# A nanobody at the surface of a Nudix hydrolase domain

The starting design is a nanobody whose CDR1 and CDR3 loops lie against the target, a Nudix hydrolase domain-containing protein from Alphaproteobacteria. No experiment stands behind these structures or binding outcomes; all are predictions.

Target sequence: MTKYPEQPVPGVGVVVFKENNVLVIKRRNPPRKGQWSIPGGKQKLGETWQDTAKREVREETGIEIRLIGLVDVVDAIIEDDKKNKNGKINRGPLRKKTNVAYHYTLIDCAAYWESGSLMAGSDATEAEWWPIDRLKELQLWSETERIIQKAKSLRNKEMNVER

Starting nanobody: QVQLQESGGGLVEAGGSLRLSCLGSGLTLSGADMGWFRQAPGKEREFVASIAARDGSTNYADSVKGRFTISRDNAKNTVYLQMSSLKPEDTAVYYCAGFPSKFAEVWGQGTQVTVSS

Predicted complex (target, then binder):
Amino acid sequence: MTKYPEQPVPGVGVVVFKENNVLVIKRRNPPRKGQWSIPGGKQKLGETWQDTAKREVREETGIEIRLIGLVDVVDAIIEDDKKNKNGKINRGPLRKKTNVAYHYTLIDCAAYWESGSLMAGSDATEAEWWPIDRLKELQLWSETERIIQKAKSLRNKEMNVER
Amino acid sequence: QVQLQESGGGLVEAGGSLRLSCLGSGLTLSGADMGWFRQAPGKEREFVASIAARDGSTNYADSVKGRFTISRDNAKNTVYLQMSSLKPEDTAVYYCAGFPSKFAEVWGQGTQVTVSS
């Protein structure tokens, strides 16, 4: 977990489809220990976001994926509350953002299962194929729910082109 | 420094009410999904309630539906859990948590709620 970063942190999330199910993992370690989420993690130096997506899914669940495409890029920016109480941004030297507590650039993509069987990796206690119509049962982060629905729309377009 | 500070816990008789508060410090809560979790002795931490950043929608564990209400006051940078019709099985340490992204979380230290019969 990166607090008060000196630069935005790129992260990748992957909506992996198999029929009417999506791949979910239960986290073994902080952050979000014991909570359900989609596979993903921080982009490493030298990786494309597509590289990150494939690596994280493999590391966390043991499966290989075929990417469908990009779903959305989301900025998750959380500021220091001291400036928000006054309605003003702290005025430091040029371009200094000392009041930003978290800044993630979240690259969310969609993929199909390609091969392999689920095996929870070192960063997950469980991995499951979960019915899309039962997502509310998992208490996912609200943006993750939105991204899954948007990914479903992208998949439907890709399926129509293949016909 | 980013912190969440819970308050409002204590001892209450069964059937009573408490309001828990979660104050953000160094974190603007309006941008994060916020939740309450609880942990009774010898048990795993469990979900209680959440409120979404995007649209303010709420979600509750079945065990508390109809009795607990989560809300937020962005002007005070505070999230609340109004608890009513408390039962002894609600006894636990209650934690506030913030989720700025799917890769991040921040937790408070917890506040004890004890419901006596």

Numbering runs sequentially along each chain, without an antibody scheme. In the binder's CDR3, Phe103 rests against target Gly11, Gly40, Gly41, Tyr104 and Leu106. CDR1 meets the target strand carrying Ile78 and Glu79, while binder Asp33 and Arg54 face the helix that follows target Trp141.

## CDR3 and its CDR1 neighbours

Round 1 combines p.Leu27Val, p.Ser101Thr and p.Phe103Met. Binder Leu27 touches target Ile78 and Tyr102, Ser101 meets target Arg32, Tyr104 and Trp141, and Phe103 covers the glycine-rich patch. The predicted outcome is a loss of binding, so the start remains the working design. The variant cannot be placed reliably, leaving the cause open.

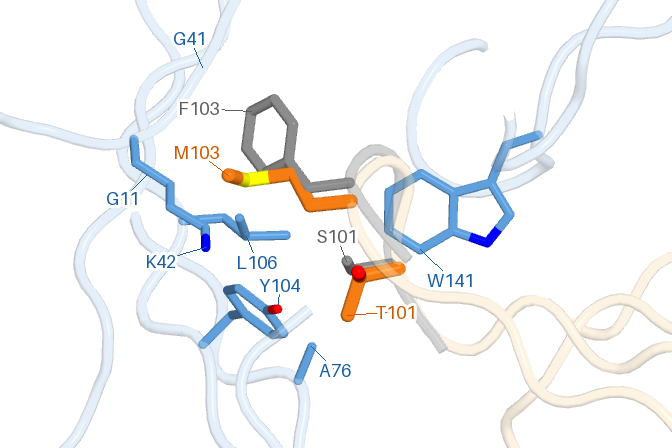
The changes p.Phe103Met and p.Ser101Thr, with old side chains in gray and new in orange, near target Gly11, Gly41, Tyr104 and Trp141 in blue. Throughout, dashed lines are the polar contacts of just the one model drawn; the text counts only contacts that most of the models share.

Round 2 pairs p.Ser101Leu with p.Glu105Lys. Binder Ser101 and Glu105 both hydrogen-bond to target Arg32, and the glutamate also touches target Pro31. The pair yields a binder expected to grip less firmly than the working design, and is dropped. No dependable pose shows whether added bulk or reversed charge matters.

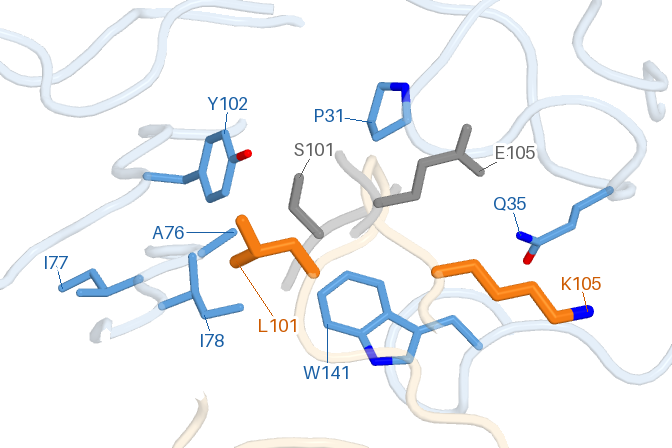
The changes p.Ser101Leu and p.Glu105Lys near target Pro31, Gln35, Tyr102 and Trp141.

Round 3 brings p.Phe99Tyr, p.Phe103Ser and p.Glu105Tyr. Binder Phe99 contacts target Arg32, Gln35 and Trp141, Phe103 the glycine-rich patch, and Glu105 target Pro31 and Arg32. Swap these in and the binder ends up weaker in prediction, so the working design stays. Its placement is uncertain, though serine plausibly offers too little surface to replace a ring.

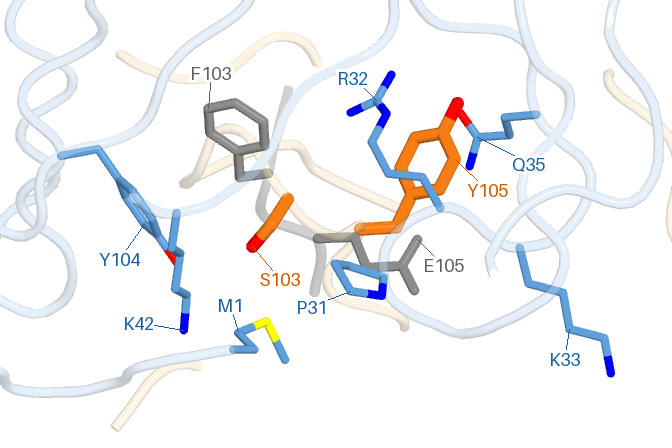
The changes p.Glu105Tyr and p.Phe103Ser, overlaid on the earlier pose, near target Pro31, Arg32 and Tyr104.

Round 4 makes p.Asp33Tyr and p.Lys102Met. Binder Asp33 hydrogen-bonds to target Ser142, Lys102 forms a salt bridge with target Asp108, and both touch target Trp141. The computed outcome is a loss of binding, and neither change is kept. Giving up polar contacts may contribute, but there is no trustworthy pose to check.

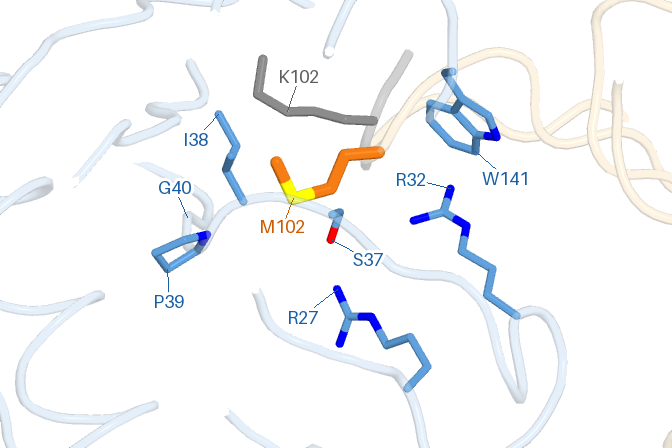
The change p.Lys102Met near target Arg27, Ile38, Gly40 and Trp141.

Round 5 tries p.Asp33Ser, p.Ser101Val and p.Phe103Met, replacing residues that touch target Ser142, Trp141 and the glycine-rich patch, respectively. This yields a binder predicted to hold less firmly, and it is set aside. Without a reliable pose, no contact explains the decline.

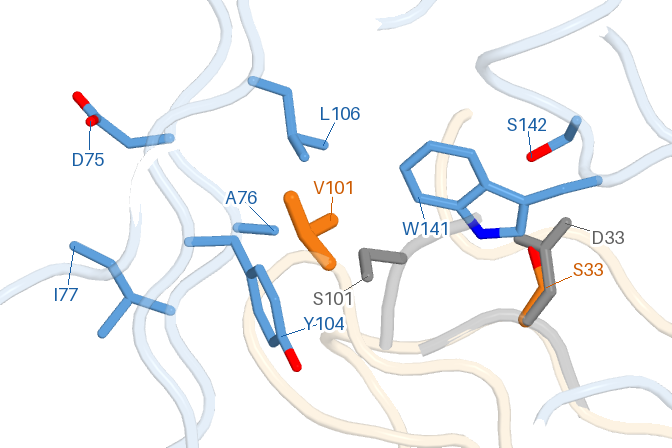
The changes p.Asp33Ser and p.Ser101Val, overlaid on the earlier pose, near target Tyr104, Trp141 and Ser142.

## The Ile78 strand and the glycine-rich patch

Round 6 introduces p.Gly26Ala and p.Val106Ile. The backbone of binder Gly26 hydrogen-bonds to target Asp81, while Val106 only grazes target Tyr102. Swap them in and the binder is predicted to bind about like the working design, which is retained. Binder Ala26 has no consistent partner, and Ile106 reaches target Met1. Elsewhere, binder Ser101 gains a hydrogen bond to target Tyr102 while Arg54 loses its salt bridge to target Glu143; gains and losses may cancel.

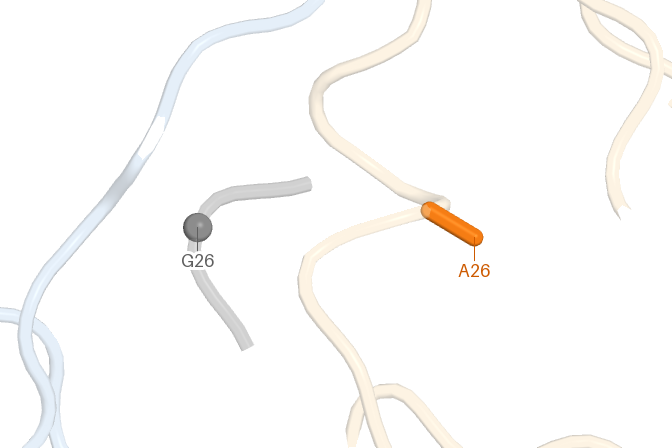
The change p.Gly26Ala, with the old binder overlaid on the new pose and no target residue near enough to draw.

Round 7 combines p.Leu27Tyr, p.Pro100Phe and p.Lys102Trp. Binder Leu27 and Pro100 both lean on target Ile78 and Tyr102, while Lys102 pairs with target Asp108. The outcome is a large predicted gain in binding, and this becomes the working design.

Binder Tyr27 now touches target Lys3 and Ile78, and Phe100 also meets that isoleucine. Binder Trp102 spreads across target Gly11, Val12, Gly13, Ile38, Gly40, Gly41 and Leu106, its backbone hydrogen-bonding to target Arg27. The nanobody shifts, bringing its Phe37 and Ala97 against target Trp141. Glycines let large side chains approach closely, so broader nonpolar packing probably outweighs the lost salt bridge, although no single change can take the credit.

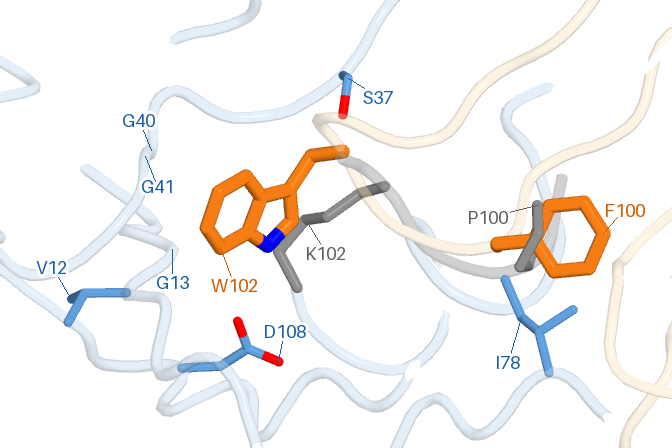
The changes p.Lys102Trp and p.Pro100Phe near target Val12, Gly40, Ile78 and Asp108.

Round 8 makes p.Phe99Leu and p.Trp102Leu. Binder Phe99 currently touches target Trp141 and Glu143, and Trp102 spans the glycine-rich patch. The pair yields a binder modelled to grip far more firmly, and both changes carry forward.

Binder Leu99 keeps only target Trp141, and Leu102 only target Ile38. However, binder Thr28 gains target Asp81, Phe103 gains target Val12, and framework Arg45 hydrogen-bonds to target Gln35. Smaller side chains may let the whole nanobody settle better, a reason to look beyond a residue's own contacts.

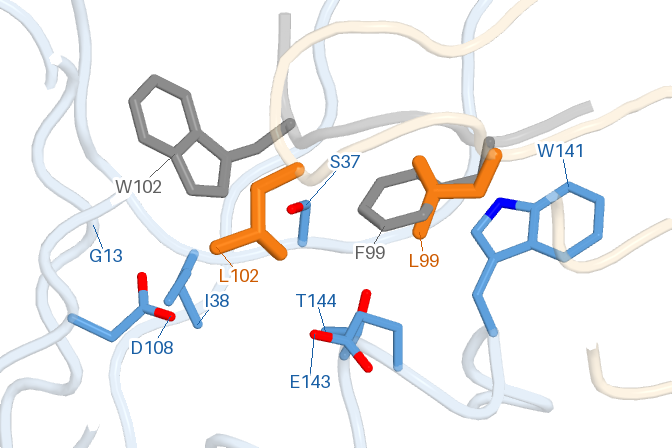
The changes p.Trp102Leu and p.Phe99Leu near target Ile38, Trp141 and Glu143.

## Around target Trp141 and Tyr102

Round 9 tries p.Gly98Val and p.Ala104Met. Binder Gly98 brushes target Trp141, and Ala104 sits against target Met1 and Tyr102. Swap these in and predicted binding ends up far weaker, so both are discarded. No convincing pose emerges; crowding at either small residue is one possibility.

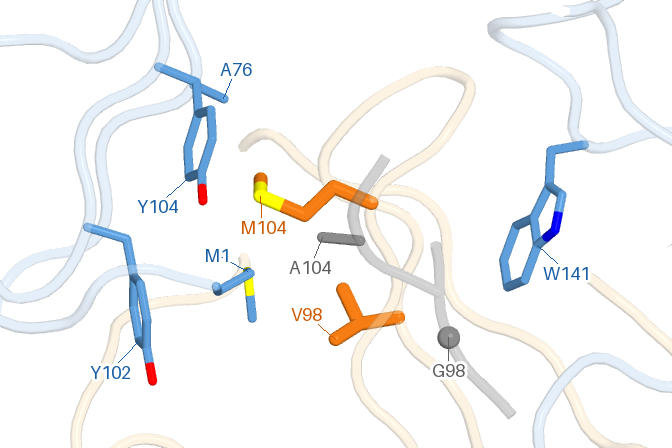
The changes p.Ala104Met and p.Gly98Val near target Met1, Tyr102 and Trp141.

Round 10 brings p.Gly26Arg, p.Tyr27His and p.Asp33Tyr. Binder Gly26 bonds to target Asp81, Tyr27 now nestles among target Met1, Lys3, Ile78, Ala101 and Tyr102, and Asp33 hydrogen-bonds to the backbone of target Ser142 and Glu143. The computed outcome is a large loss of binding, and the working design stays. The pose is unresolved. Aspartate suits the exposed backbone amides at a helix's start, so its removal may contribute.

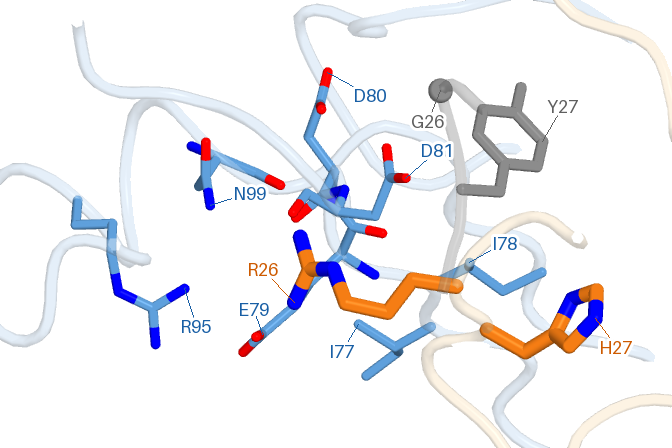
The changes p.Tyr27His and p.Gly26Arg, overlaid on the earlier pose, near target Ile78, Glu79 and Asp81.

Round 11 pairs p.Arg54Asn with p.Glu105Leu. Binder Arg54 forms a salt bridge with target Glu143, while Glu105 now hydrogen-bonds to target Asn29, Gln35 and Trp141. This yields a binder expected to grip far less firmly, and it is dropped. The new contacts are uncertain, but a plausible reason is that asparagine lacks the charge and leucine the hydrogen-bonding side chain.

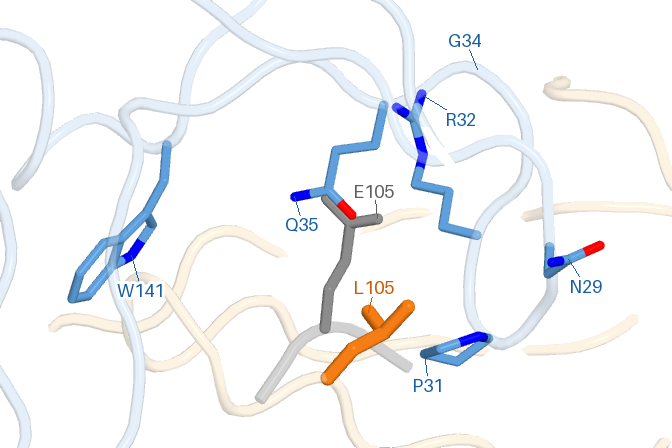
The change p.Glu105Leu near target Asn29, Gln35 and Trp141.

## Packing along CDR1 and CDR3

Round 12 makes p.Tyr27His and p.Phe103Leu, replacing the rings beside target Ile78 and on the glycine-rich patch. Swap them in and the binder comes out weaker in prediction, so neither stays. Binder His27 retains just target Ile78 and Tyr102, while Leu103 loses target Gly11, Val12 and Gly40. Reduced packing at either site could explain the loss.

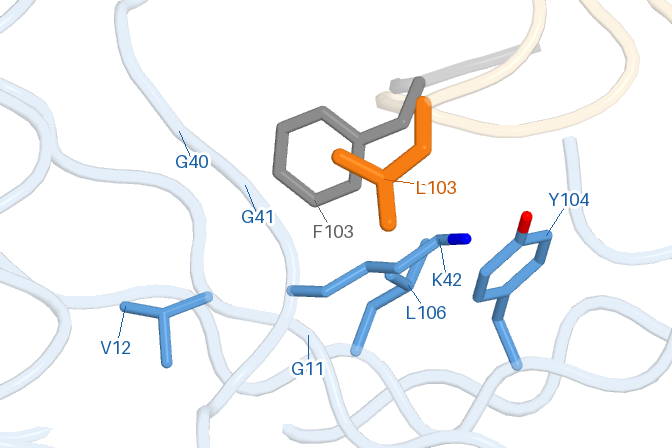
The change p.Phe103Leu near target Gly11, Val12, Gly40, Tyr104 and Leu106.

Round 13 combines p.Gly26Leu, p.Ala97Ser and p.Ser101Leu. Binder Gly26 bonds to target Asp81, Ala97 touches target Trp141, and Ser101 hydrogen-bonds to target Tyr102. The predicted outcome is a large loss of binding, leaving the working design unchanged. The variant's position is too uncertain to reveal why.

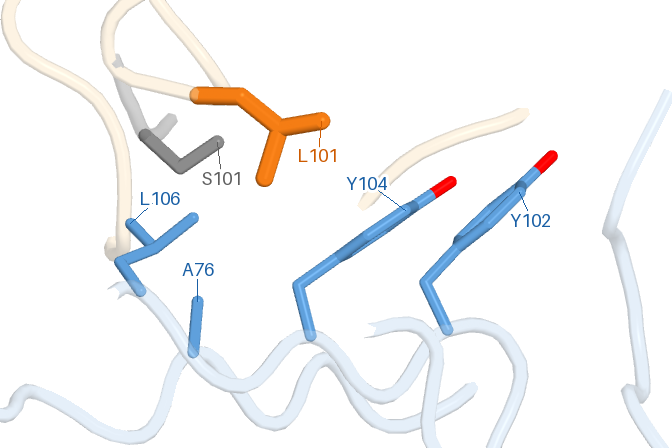
The change p.Ser101Leu near target Ala76, Tyr102, Tyr104 and Leu106.

Round 14 tries p.Thr28Tyr and p.Gly98Leu. Binder Thr28 pairs backbones with target Glu79 and touches target Asp81, while Gly98 skims target Trp141. The pair yields a binder computed to hold far less firmly, and is rejected. Neither new residue keeps a steady contact, and the nanobody shifts, separating its Tyr27 from target Tyr102 and its Phe37 from target Trp141. Extra bulk may be unseating it.

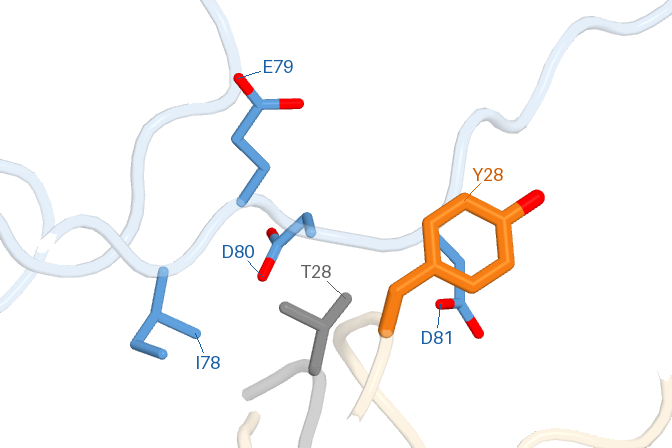
The change p.Thr28Tyr near target Ile78, Glu79, Asp80 and Asp81.

Round 15 introduces p.Tyr27Ile and p.Arg54Lys. Binder Tyr27 spans the target's N-terminus, Ile78 and Tyr102, and Arg54 pairs with target Glu143. Swap these in and predicted binding ends up far weaker, so neither is kept. Binder Ile27 touches only target Ile78, while Lys54 loses the salt bridge yet stays near the positive target Arg146. Thinner packing and uncompensated repulsion may both contribute.

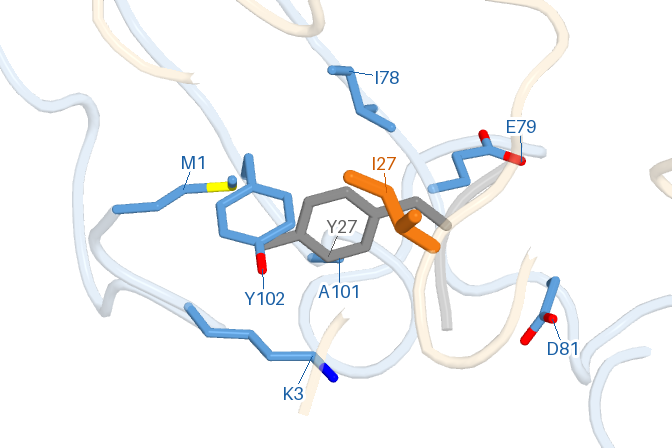
The change p.Tyr27Ile near target Met1, Lys3, Ile78 and Tyr102.

## The whole interface

The best design overall comes from round 8 and carries p.Leu27Tyr, p.Phe99Leu, p.Pro100Phe and p.Lys102Leu. It is predicted to bind far better than the start, with a confidently modelled interface.

Final nanobody: QVQLQESGGGLVEAGGSLRLSCLGSGYTLSGADMGWFRQAPGKEREFVASIAARDGSTNYADSVKGRFTISRDNAKNTVYLQMSSLKPEDTAVYYCAGLFSLFAEVWGQGTQVTVSS

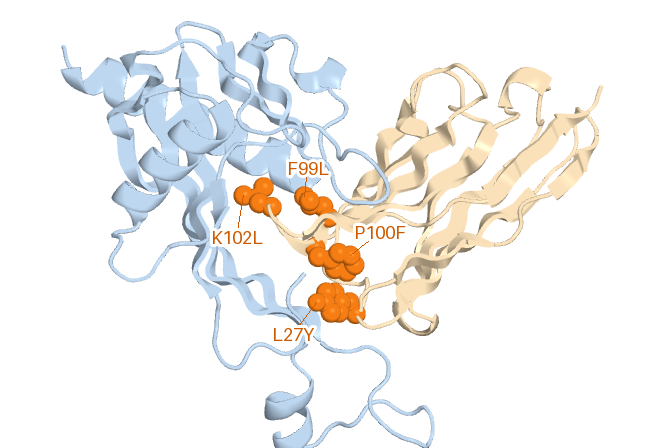
The final complex, with the target pale blue, the binder pale orange and side chains that differ from the start as orange spheres.

The predictions favor aromatic binder residues at 27 and 100 against target Ile78, and at 103 on the glycine-rich patch. They prefer leucines at binder 99 and 102, taken together, beside target Trp141 and Ile38. Around this packing, they favor keeping binder Asp33 at the helix start, Arg54 opposite target Glu143, and Glu105 within hydrogen-bonding reach of target Asn29 and Trp141.

Because every round alters several residues, rules for single positions remain inferences. With that caution, the predictions argue against shrinking the binder's rings at 27 and 103, replacing those charged anchors, or adding bulk at binder Thr28, Gly98, Ser101 and Ala104.